This site on an ASCH domain-containing protein from unclassified Actinoplanes poses a mixed chemical problem. Made largely of loops, it intersperses positive charges with aromatic rings, aliphatic side chains and exposed backbone. A helical minibinder of 92 residues has to cover the greasy parts while giving partners to the polar groups it buries. All structures and binding outcomes here are computed, and none is measured.

Target: MSTLRAITLRAPWSEAVAVGAKLVENRAVNIKWRGEIAIHAGMQADPAADSDSRIIGLLGENASHAATRGAIVAVARLVGCHQARQPDDPSLTCCGRWGMRLYRGKPAWHLVLADVRRLPKPVPCRGYLHIGWWAKDAVEAEVRAQLDSSLSAA

Starting binder: DEDPDVDGLIELLSTMSPAQRRRQFAAVLEFAREFLGHGGDMDTSAAKRRARRDGNPALDELIELLDSFPDPARRRRVARRYLERAARLAAQ

Predicted starting complex, target first:
Amino acid sequence: MSTLRAITLRAPWSEAVAVGAKLVENRAVNIKWRGEIAIHAGMQADPAADSDSRIIGLLGENASHAATRGAIVAVARLVGCHQARQPDDPSLTCCGRWGMRLYRGKPAWHLVLADVRRLPKPVPCRGYLHIGWWAKDAVEAEVRAQLDSSLSAA
Amino acid sequence: DEDPDVDGLIELLSTMSPAQRRRQFAAVLEFAREFLGHGGDMDTSAAKRRARRDGNPALDELIELLDSFPDPARRRRVARRYLERAARLAAQ
Repeated sequence: MSTLRAITLRAPWSEAVAVGAKLVENRAVNIKWRGEIAIHAGMQADPAADSDSRIIGLLGENASHAATRGAIVAVARLVGCHQARQPDDPSLTCCGRWGMRLYRGKPAWHLVLADVRRLPKPVPCRGYLHIGWWAKDAVEAEVRAQLDSSLSAA
Repeated sequence: DEDPDVDGLIELLSTMSPAQRRRQFAAVLEFAREFLGHGGDMDTSAAKRRARRDGNPALDELIELLDSFPDPARRRRVARRYLERAARLAAQ
């Protein structure tokens, strides 16, 4: 059984994470596990994101069509998960421009990412809808080989 | 004892309308009763094909998660825990 969990994001949101800029993912519930998480670019893109000023400023126009799809593109760490609060609660971790107050009409849960490591080459694989799906053994092996190569270069 | 493996499936179900949650959970419940009746050691391929054909991502994704575990005891525990949490969502 694989030890690598993954999350699927639509392009260009997956690329925004992979370049190390988008460190908050907005979802509907608390996620209680922490640790290593592969960033998978799904087969379906989100072309509405091409009008988002954050995406335009980071990735340029037409980013959803240019970004990798159908592959793991990076590995990060899930380091936190908290519910979005009104702006004046000083006990919350600040999530900046990538944290939403609402997700699908309800207070968003902010999945906080850190230590993003872009893979030298995308690892093609099938993705799944749920957060934290387990990569197949062959996919994990390729991802780890690329990460080990990057560590020896540092 | 909560099982963090079900958090992602609960998130998926929570993104659906109340009517969709109830409809998709009905199929999940039917599958899970059969699955658990076989001790978590059952060929799931026919149910997965039906879930995809019928447009039931809650069931399709549950089967994918359960199939990722080689241990029948873990499959049973995860299925039961998902049913408990998903039933509360489907009732809302």

Each step makes substitutions in the working design, the best binder so far, and is compared with it.

## Step 1: Positions 2 and 74

Q: Is the binder improved by E2D and R74Y?

A: It appears not; predicted binding worsens sharply. On helix 1, Asp2 keeps glutamate's packing and salt bridge with the target's Lys32. On helix 5, Arg74 only grazes the target's Met1 and Trp134, and tyrosine makes no lasting contact. The binder's Asp60 even gains a salt bridge to the target's Arg126. These contacts leave the drop unexplained, and the pair is discarded.

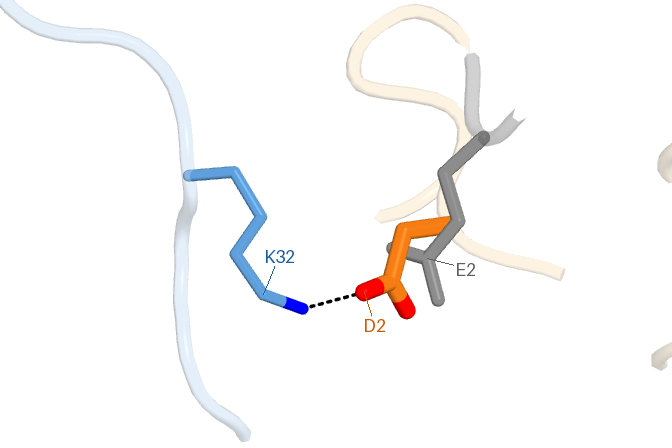
E2D beside the target's Lys32, with the old side chain gray, the new one orange and target residues blue. In every panel, a dashed line is a polar contact in that particular model; the discussion ignores those that don't recur across predictions.

## Step 2: Positions 4, 15, 61 and 68

Q: Following P4T, T15V, E61D and S68H, how does the binder compare with the working design?

A: It is predicted to bind better, and all four are carried forward. On helix 1, Thr4 still rests on the target's Trp33. Val15 gives up a backbone hydrogen bond to the target's Arg104 but packs on both it and Tyr103.

On helix 4, the shorter Asp61 keeps hydrogen bonds to the target's Leu129 and His130 backbone and His130 side chain, and adds packing on His130. His68 reaches beyond the target's Trp134 to Met1 and Ser2. Broader packing may outweigh losses elsewhere, including the salt bridge from the binder's Asp5 to the target's Arg5, but no substitution can be singled out.

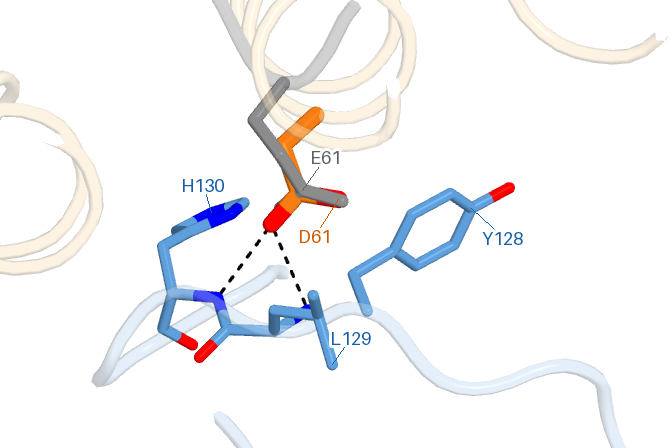
E61D with the target's Tyr128, Leu129 and His130.

## Step 3: Positions 52 and 69

Q: Do R52E and F69M impair binding?

A: Yes, severely, according to the prediction, so neither stays. Arg52 on helix 3 packs on the target's Arg126 despite their like charges, and hydrogen-bonds to its Tyr128. Glutamate trades both contacts for a salt bridge to Arg126. In the binder's loop, Met69 loses phenylalanine's light touch on the target's Met1 and Trp134. Pairing opposite charges does not guarantee a gain.

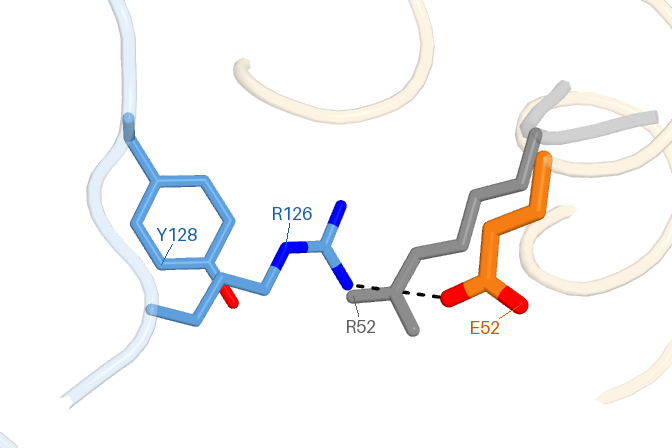
R52E with the target's Arg126 and Tyr128.

## Step 4: Positions 12 and 48

Q: True or false: with L12Y and K48R, the binder no longer binds as well as the working design.

A: False; it is expected to bind about as well. Tyr12 on helix 1 packs on the target's Leu129, as leucine does, suggesting room for a ring. On helix 3, Lys48 lies near the target's similarly charged Lys136, whereas arginine brushes Tyr128. The working design is unchanged.

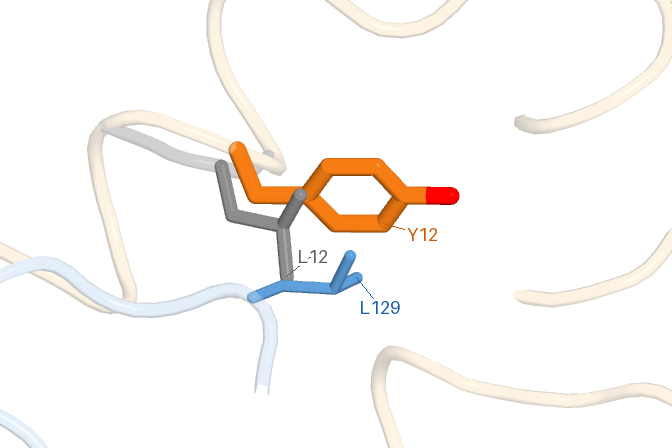
L12Y against the target's Leu129.

## Step 5: Positions 15 and 60

Q: Do V15H and D60G raise binding?

A: They don't; they greatly lower it in the model and are dropped. His15 packs on the target's Tyr103 and Arg104, like valine. Gly60 loses the salt bridge to the target's Arg126, and glycine may also loosen helix 4. The binder's Glu11 and Arg52 lose their respective hydrogen bonds to the target's Ala28 and Tyr128, so the disturbance seems to spread.

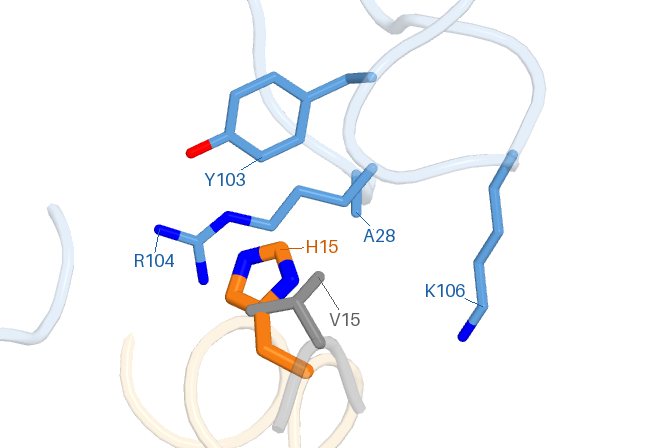
V15H near the target's Tyr103 and Arg104.

## Step 6: Positions 9 and 69

Q: Do L9A and F69I weaken binding?

A: Yes, predicted binding falls, and both are set aside. Ala9 on helix 1 still meets the target's His130, but offers less nonpolar surface than leucine. Ile69 has no stable contact with the target. Nearby contacts rearrange, with the binder's Pro57 leaving the target's Leu129, so either substitution could be altering the fit.

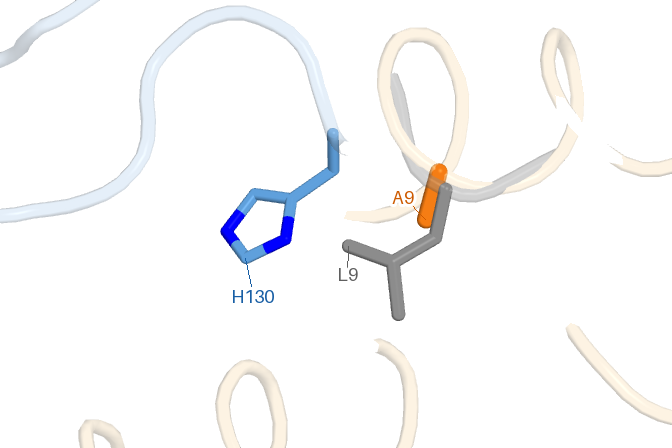
L9A beside the target's His130.

## Step 7: Positions 4, 57, 61 and 68

Q: Is the binder improved by T4Y, P57I, D61F and H68Y?

A: It appears not; predicted binding is far worse, and the variant is rejected. No reliable placement emerges, so its contacts cannot be read. The original residues all touch the target, from Trp33 to the Leu129 loop and Trp134. Phenylalanine cannot supply Asp61's hydrogen bonds to that loop, making it one plausible cause.

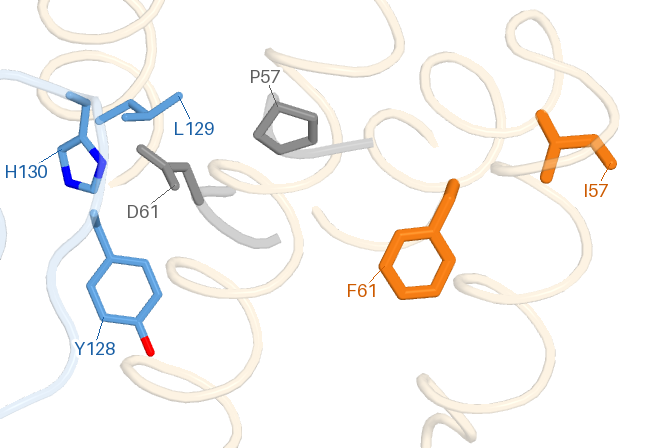
D61F and P57I, laid onto the earlier design's pose, with the target's Tyr128, Leu129 and His130.

## Step 8: Positions 48, 52, 61 and 69

Q: Following K48R, R52W, D61Y and F69L, how does the binder compare?

A: It is predicted to bind much worse, again without a dependable binding geometry, and nothing is kept. K48R is tolerated in step 4, which casts suspicion on the others. Large rings replace Arg52 and Asp61, both hydrogen-bonding partners of the target's loop from Tyr128 to His130.

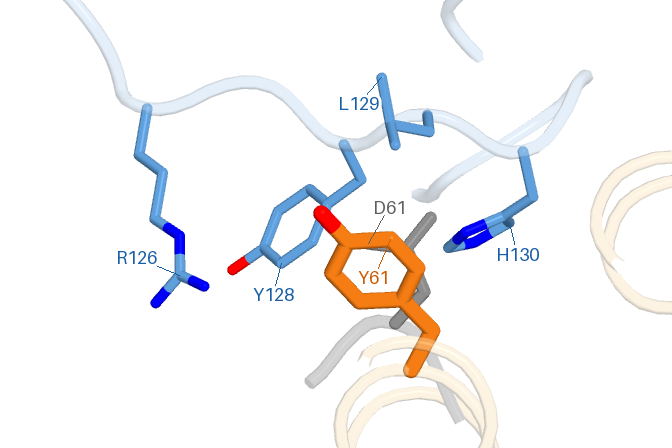
D61Y with the target's Arg126, Tyr128, Leu129 and His130.

## Step 9: Positions 11 and 70

Q: Do E11A and P70E impair binding?

A: Yes, the computed loss is large, and both are discarded. Glu11 on helix 1 hydrogen-bonds to the target's Ala28 backbone and packs on Ala28, Val29 and Ile131. Alanine retains only Val29. In the binder's loop, Glu70 merely skims the target's Met1, where proline packs. Losing glutamate's reach and polar tip may matter, as may losing proline's rigidity.

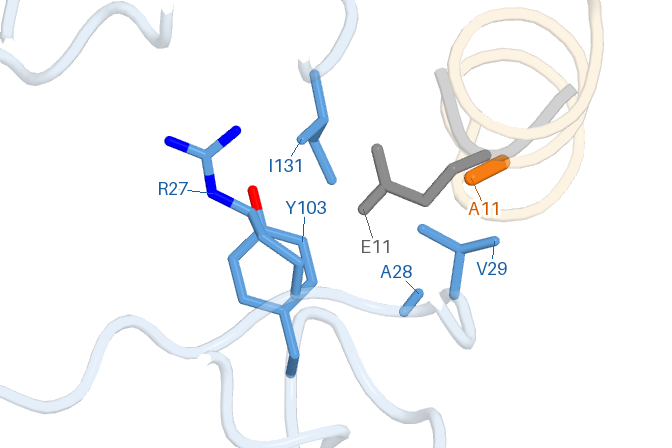
E11A with the target's Ala28, Val29 and Ile131.

## Step 10: Positions 52 and 61

Q: True or false: with R52A and D61Y, the binder no longer binds as well.

A: True; it is expected to bind far less well, so the working design stands. Ala52 loses hold of the target's Arg126 and Tyr128. Tyr61 still packs on the target's Tyr128, Leu129 and His130, but makes none of aspartate's hydrogen bonds. Covering polar groups without partnering them is probably costly.

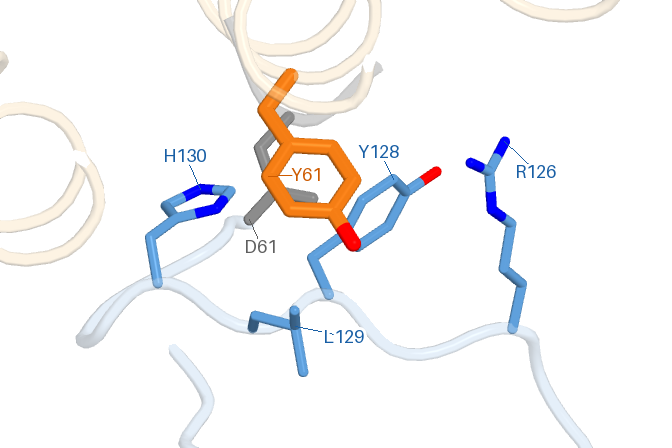
D61Y beside the target's Tyr128, Leu129 and His130.

## Step 11: Positions 12 and 69

Q: Do L12Y and F69V raise binding?

A: They don't; modelled binding declines, and neither is retained. Tyr12 again packs on the target's Leu129. Val69 loses phenylalanine's faint contacts, and the binder's Pro70 slips off the target's Met1. Since L12Y is tolerated in step 4, F69V is the likelier cause, perhaps because phenylalanine helps position the binder's loop.

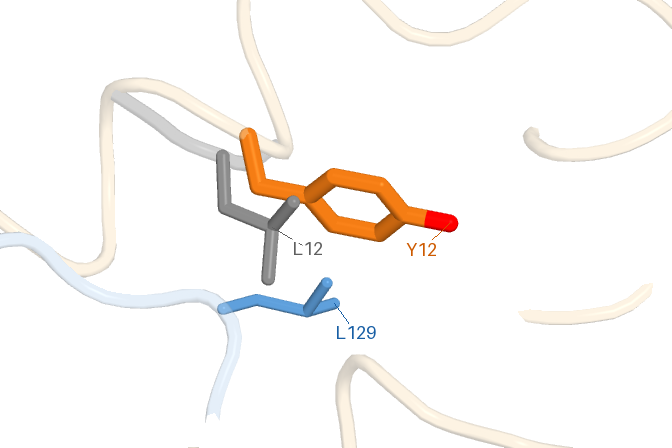
L12Y next to the target's Leu129.

## Step 12: Positions 21, 52, 61 and 64

Q: Do R21Y, R52W, D61Y and E64M weaken binding?

A: Yes, predicted binding drops steeply, and the set is rejected. The binder sits differently on the target. Position 21 on helix 2 makes no lasting contact either way. Trp52 packs on the target's Tyr128 and Leu129, Tyr61 on its His130, and Met64 on its Tyr128, His130 and Trp134. The hydrogen bonds from these positions vanish, as does Glu64's salt bridge to the target's Lys136. Nonpolar contact seems a poor replacement.

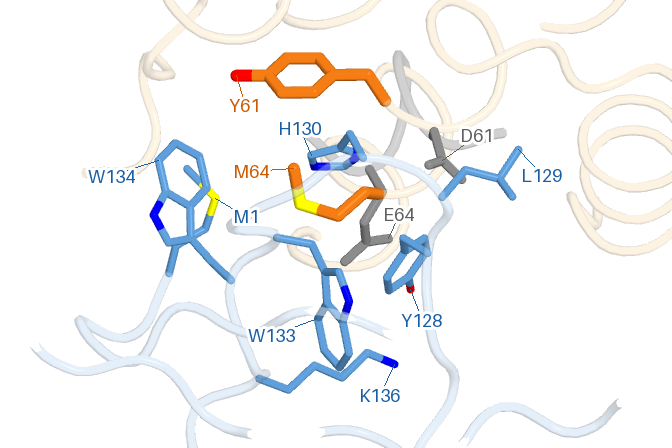
E64M and D61Y with the target's Tyr128, His130, Trp134 and Lys136.

## Step 13: Positions 64 and 67

Q: Is the binder improved by E64H and D67E?

A: It appears so; predicted binding rises, and both join the working design. On helix 4, His64 preserves glutamate's hydrogen bond and packing with the target's Tyr128. It adds packing on the target's Lys136 and a hydrogen bond to its Trp134 backbone. Glu67, longer than aspartate, takes over the salt bridge to Lys136. Histidine may suit this spot because its ring both packs and hydrogen-bonds.

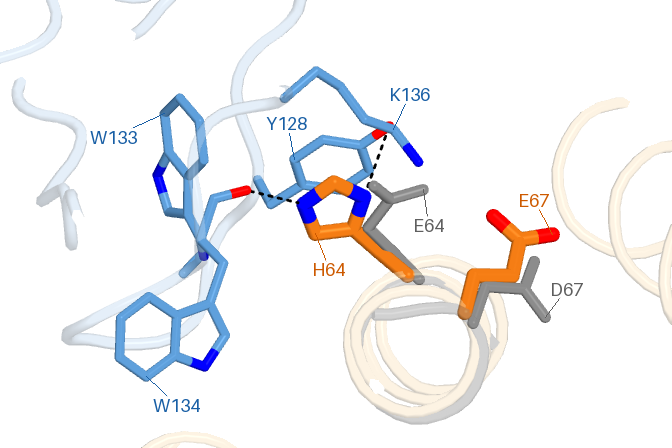
E64H and D67E with the target's Tyr128, Trp134 and Lys136.

## Step 14: Positions 15, 61, 64 and 68

Q: Following V15E, D61E, H64E and H68S, how does the binder compare?

A: It is predicted to bind far worse, and none is kept. Glu15 gains a hydrogen bond to the target's Tyr103 and a salt bridge to its Arg104. The other three restore starting residues. Glu61 keeps its hydrogen bonds but stops packing on the target's His130, Glu64 loses the bond to the target's Trp134 backbone, and Ser68 no longer reaches the target's Met1 and Ser2. The binder's Arg52 also loses its packing and hydrogen bond. New salt bridges apparently cannot offset the poorer fit.

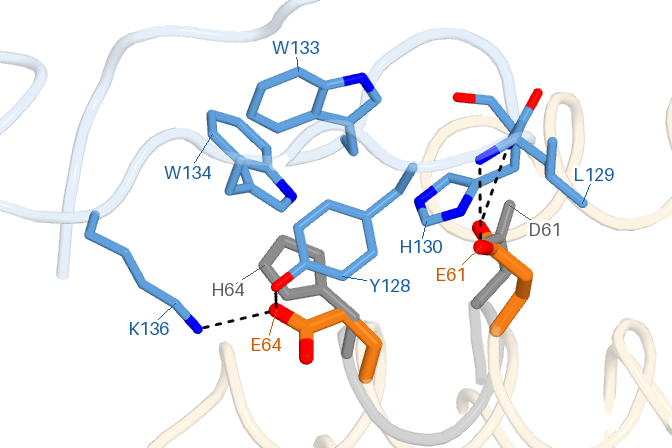
D61E and H64E with the target's Tyr128, His130, Trp134 and Lys136.

## Step 15: Positions 7 and 61

Q: Do D7E and D61Y impair binding?

A: Yes, heavily, in the model, and both are dropped. On helix 1, Glu7 exchanges a salt bridge to the target's Lys32 for a hydrogen bond to its backbone and packing on Ile31. Tyr61 again covers the target's loop without hydrogen-bonding to it. Every variant with a ring at 61 fares badly, though each carries other substitutions too.

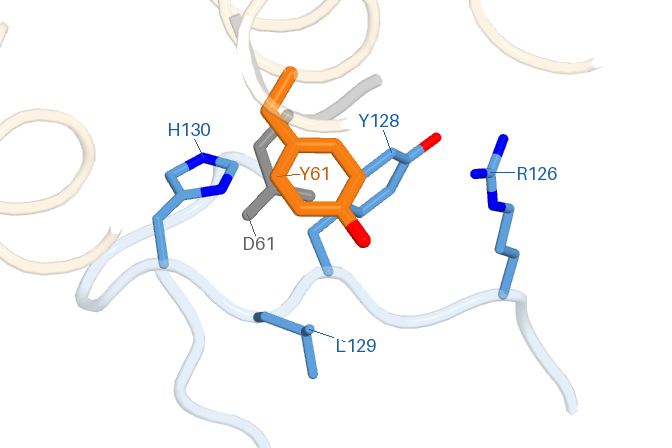
D61Y against the target's Tyr128, Leu129 and His130.

## Step 16: Positions 4 and 67

Q: True or false: with T4E and E67I, the binder no longer binds as well.

A: False; predicted binding is about level, and the working design stays. Glu4 packs on the target's Trp33, as threonine does. Ile67 gives up the salt bridge to the target's Lys136. That bridge thus looks dispensable, hinting that His64 matters more in step 13, unless Glu4 is masking a loss.

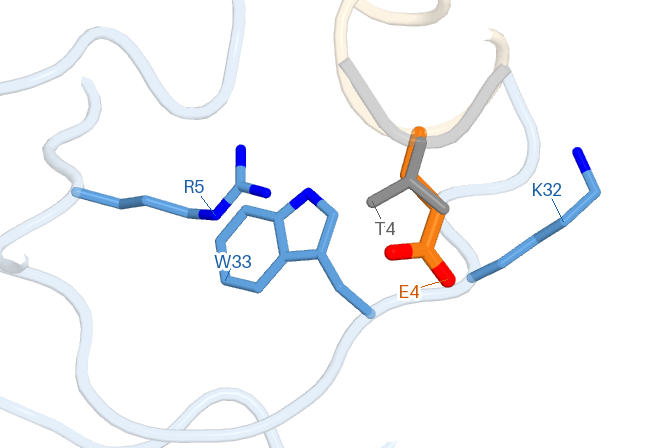
T4E near the target's Arg5, Lys32 and Trp33.

## Step 17: Positions 20 and 78

Q: Do Q20E and V78L raise binding?

A: They do in the prediction, and both are kept. Neither position 20 on helix 2 nor position 78 on helix 5 contacts the target steadily, before or after. However, the binder's Asp5 regains its salt bridge to the target's Arg5, and now packs on and hydrogen-bonds to its Trp134. A shift within the binder may be responsible, but the contacts do not show how.

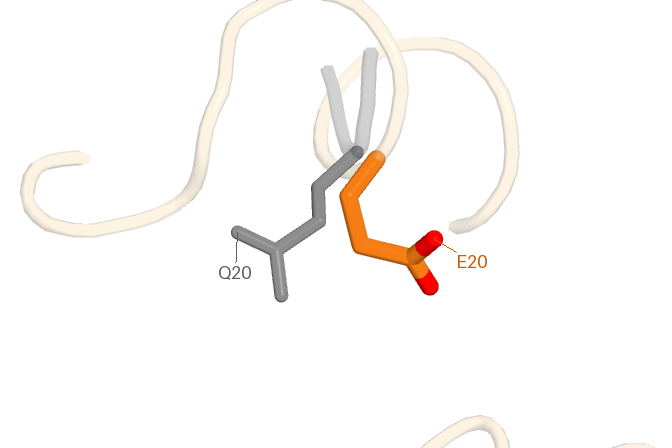
Q20E, with no target residue close enough to be drawn.

## What the target wants

The best design carries P4T, T15V, Q20E, E61D, E64H, D67E, S68H and V78L. It is predicted to bind far better than the starting binder, with a confidently modelled interface.

Final binder: DEDTDVDGLIELLSVMSPAERRRQFAAVLEFAREFLGHGGDMDTSAAKRRARRDGNPALDDLIHLLEHFPDPARRRRLARRYLERAARLAAQ

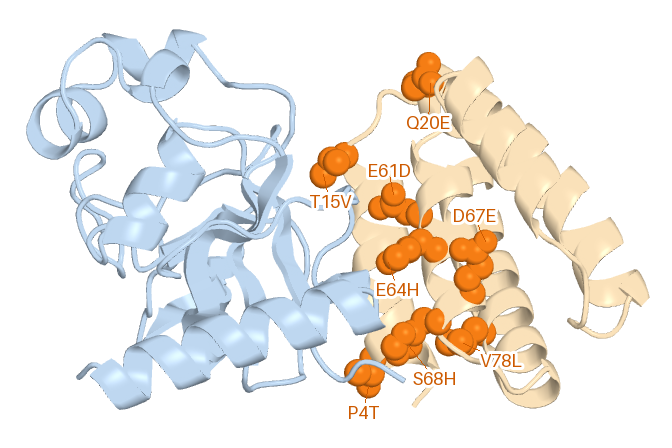
The final complex, with the target pale blue, the binder pale orange and side chains that differ from the start as orange spheres.

Because the substitutions come in groups, preferences at single positions are inferences. On binder helix 4, the predictions favor side chains that both pack and hydrogen-bond: Asp61 at the target's Leu129 and His130, His64 between its Tyr128 and Trp134, and His68 by its Met1, Ser2 and Trp134. The binder's Arg52 and Asp60 flank this patch at the target's Arg126.

On helix 1, they favor Glu11 reaching the target's Ala28 backbone, and Asp5 and Asp7 facing its Arg5 and Lys32. Nonpolar Leu9, Leu12 and Val15 cover the target's His130, Leu129 and Tyr103, respectively. Binder positions 4, 12, 48 and 67 appear more forgiving.

The predictions argue against rings at binder position 61, trimming Glu11 or Asp60, and replacing Arg52 or Phe69. They also discourage giving up close packing and backbone hydrogen bonds merely to gain a salt bridge.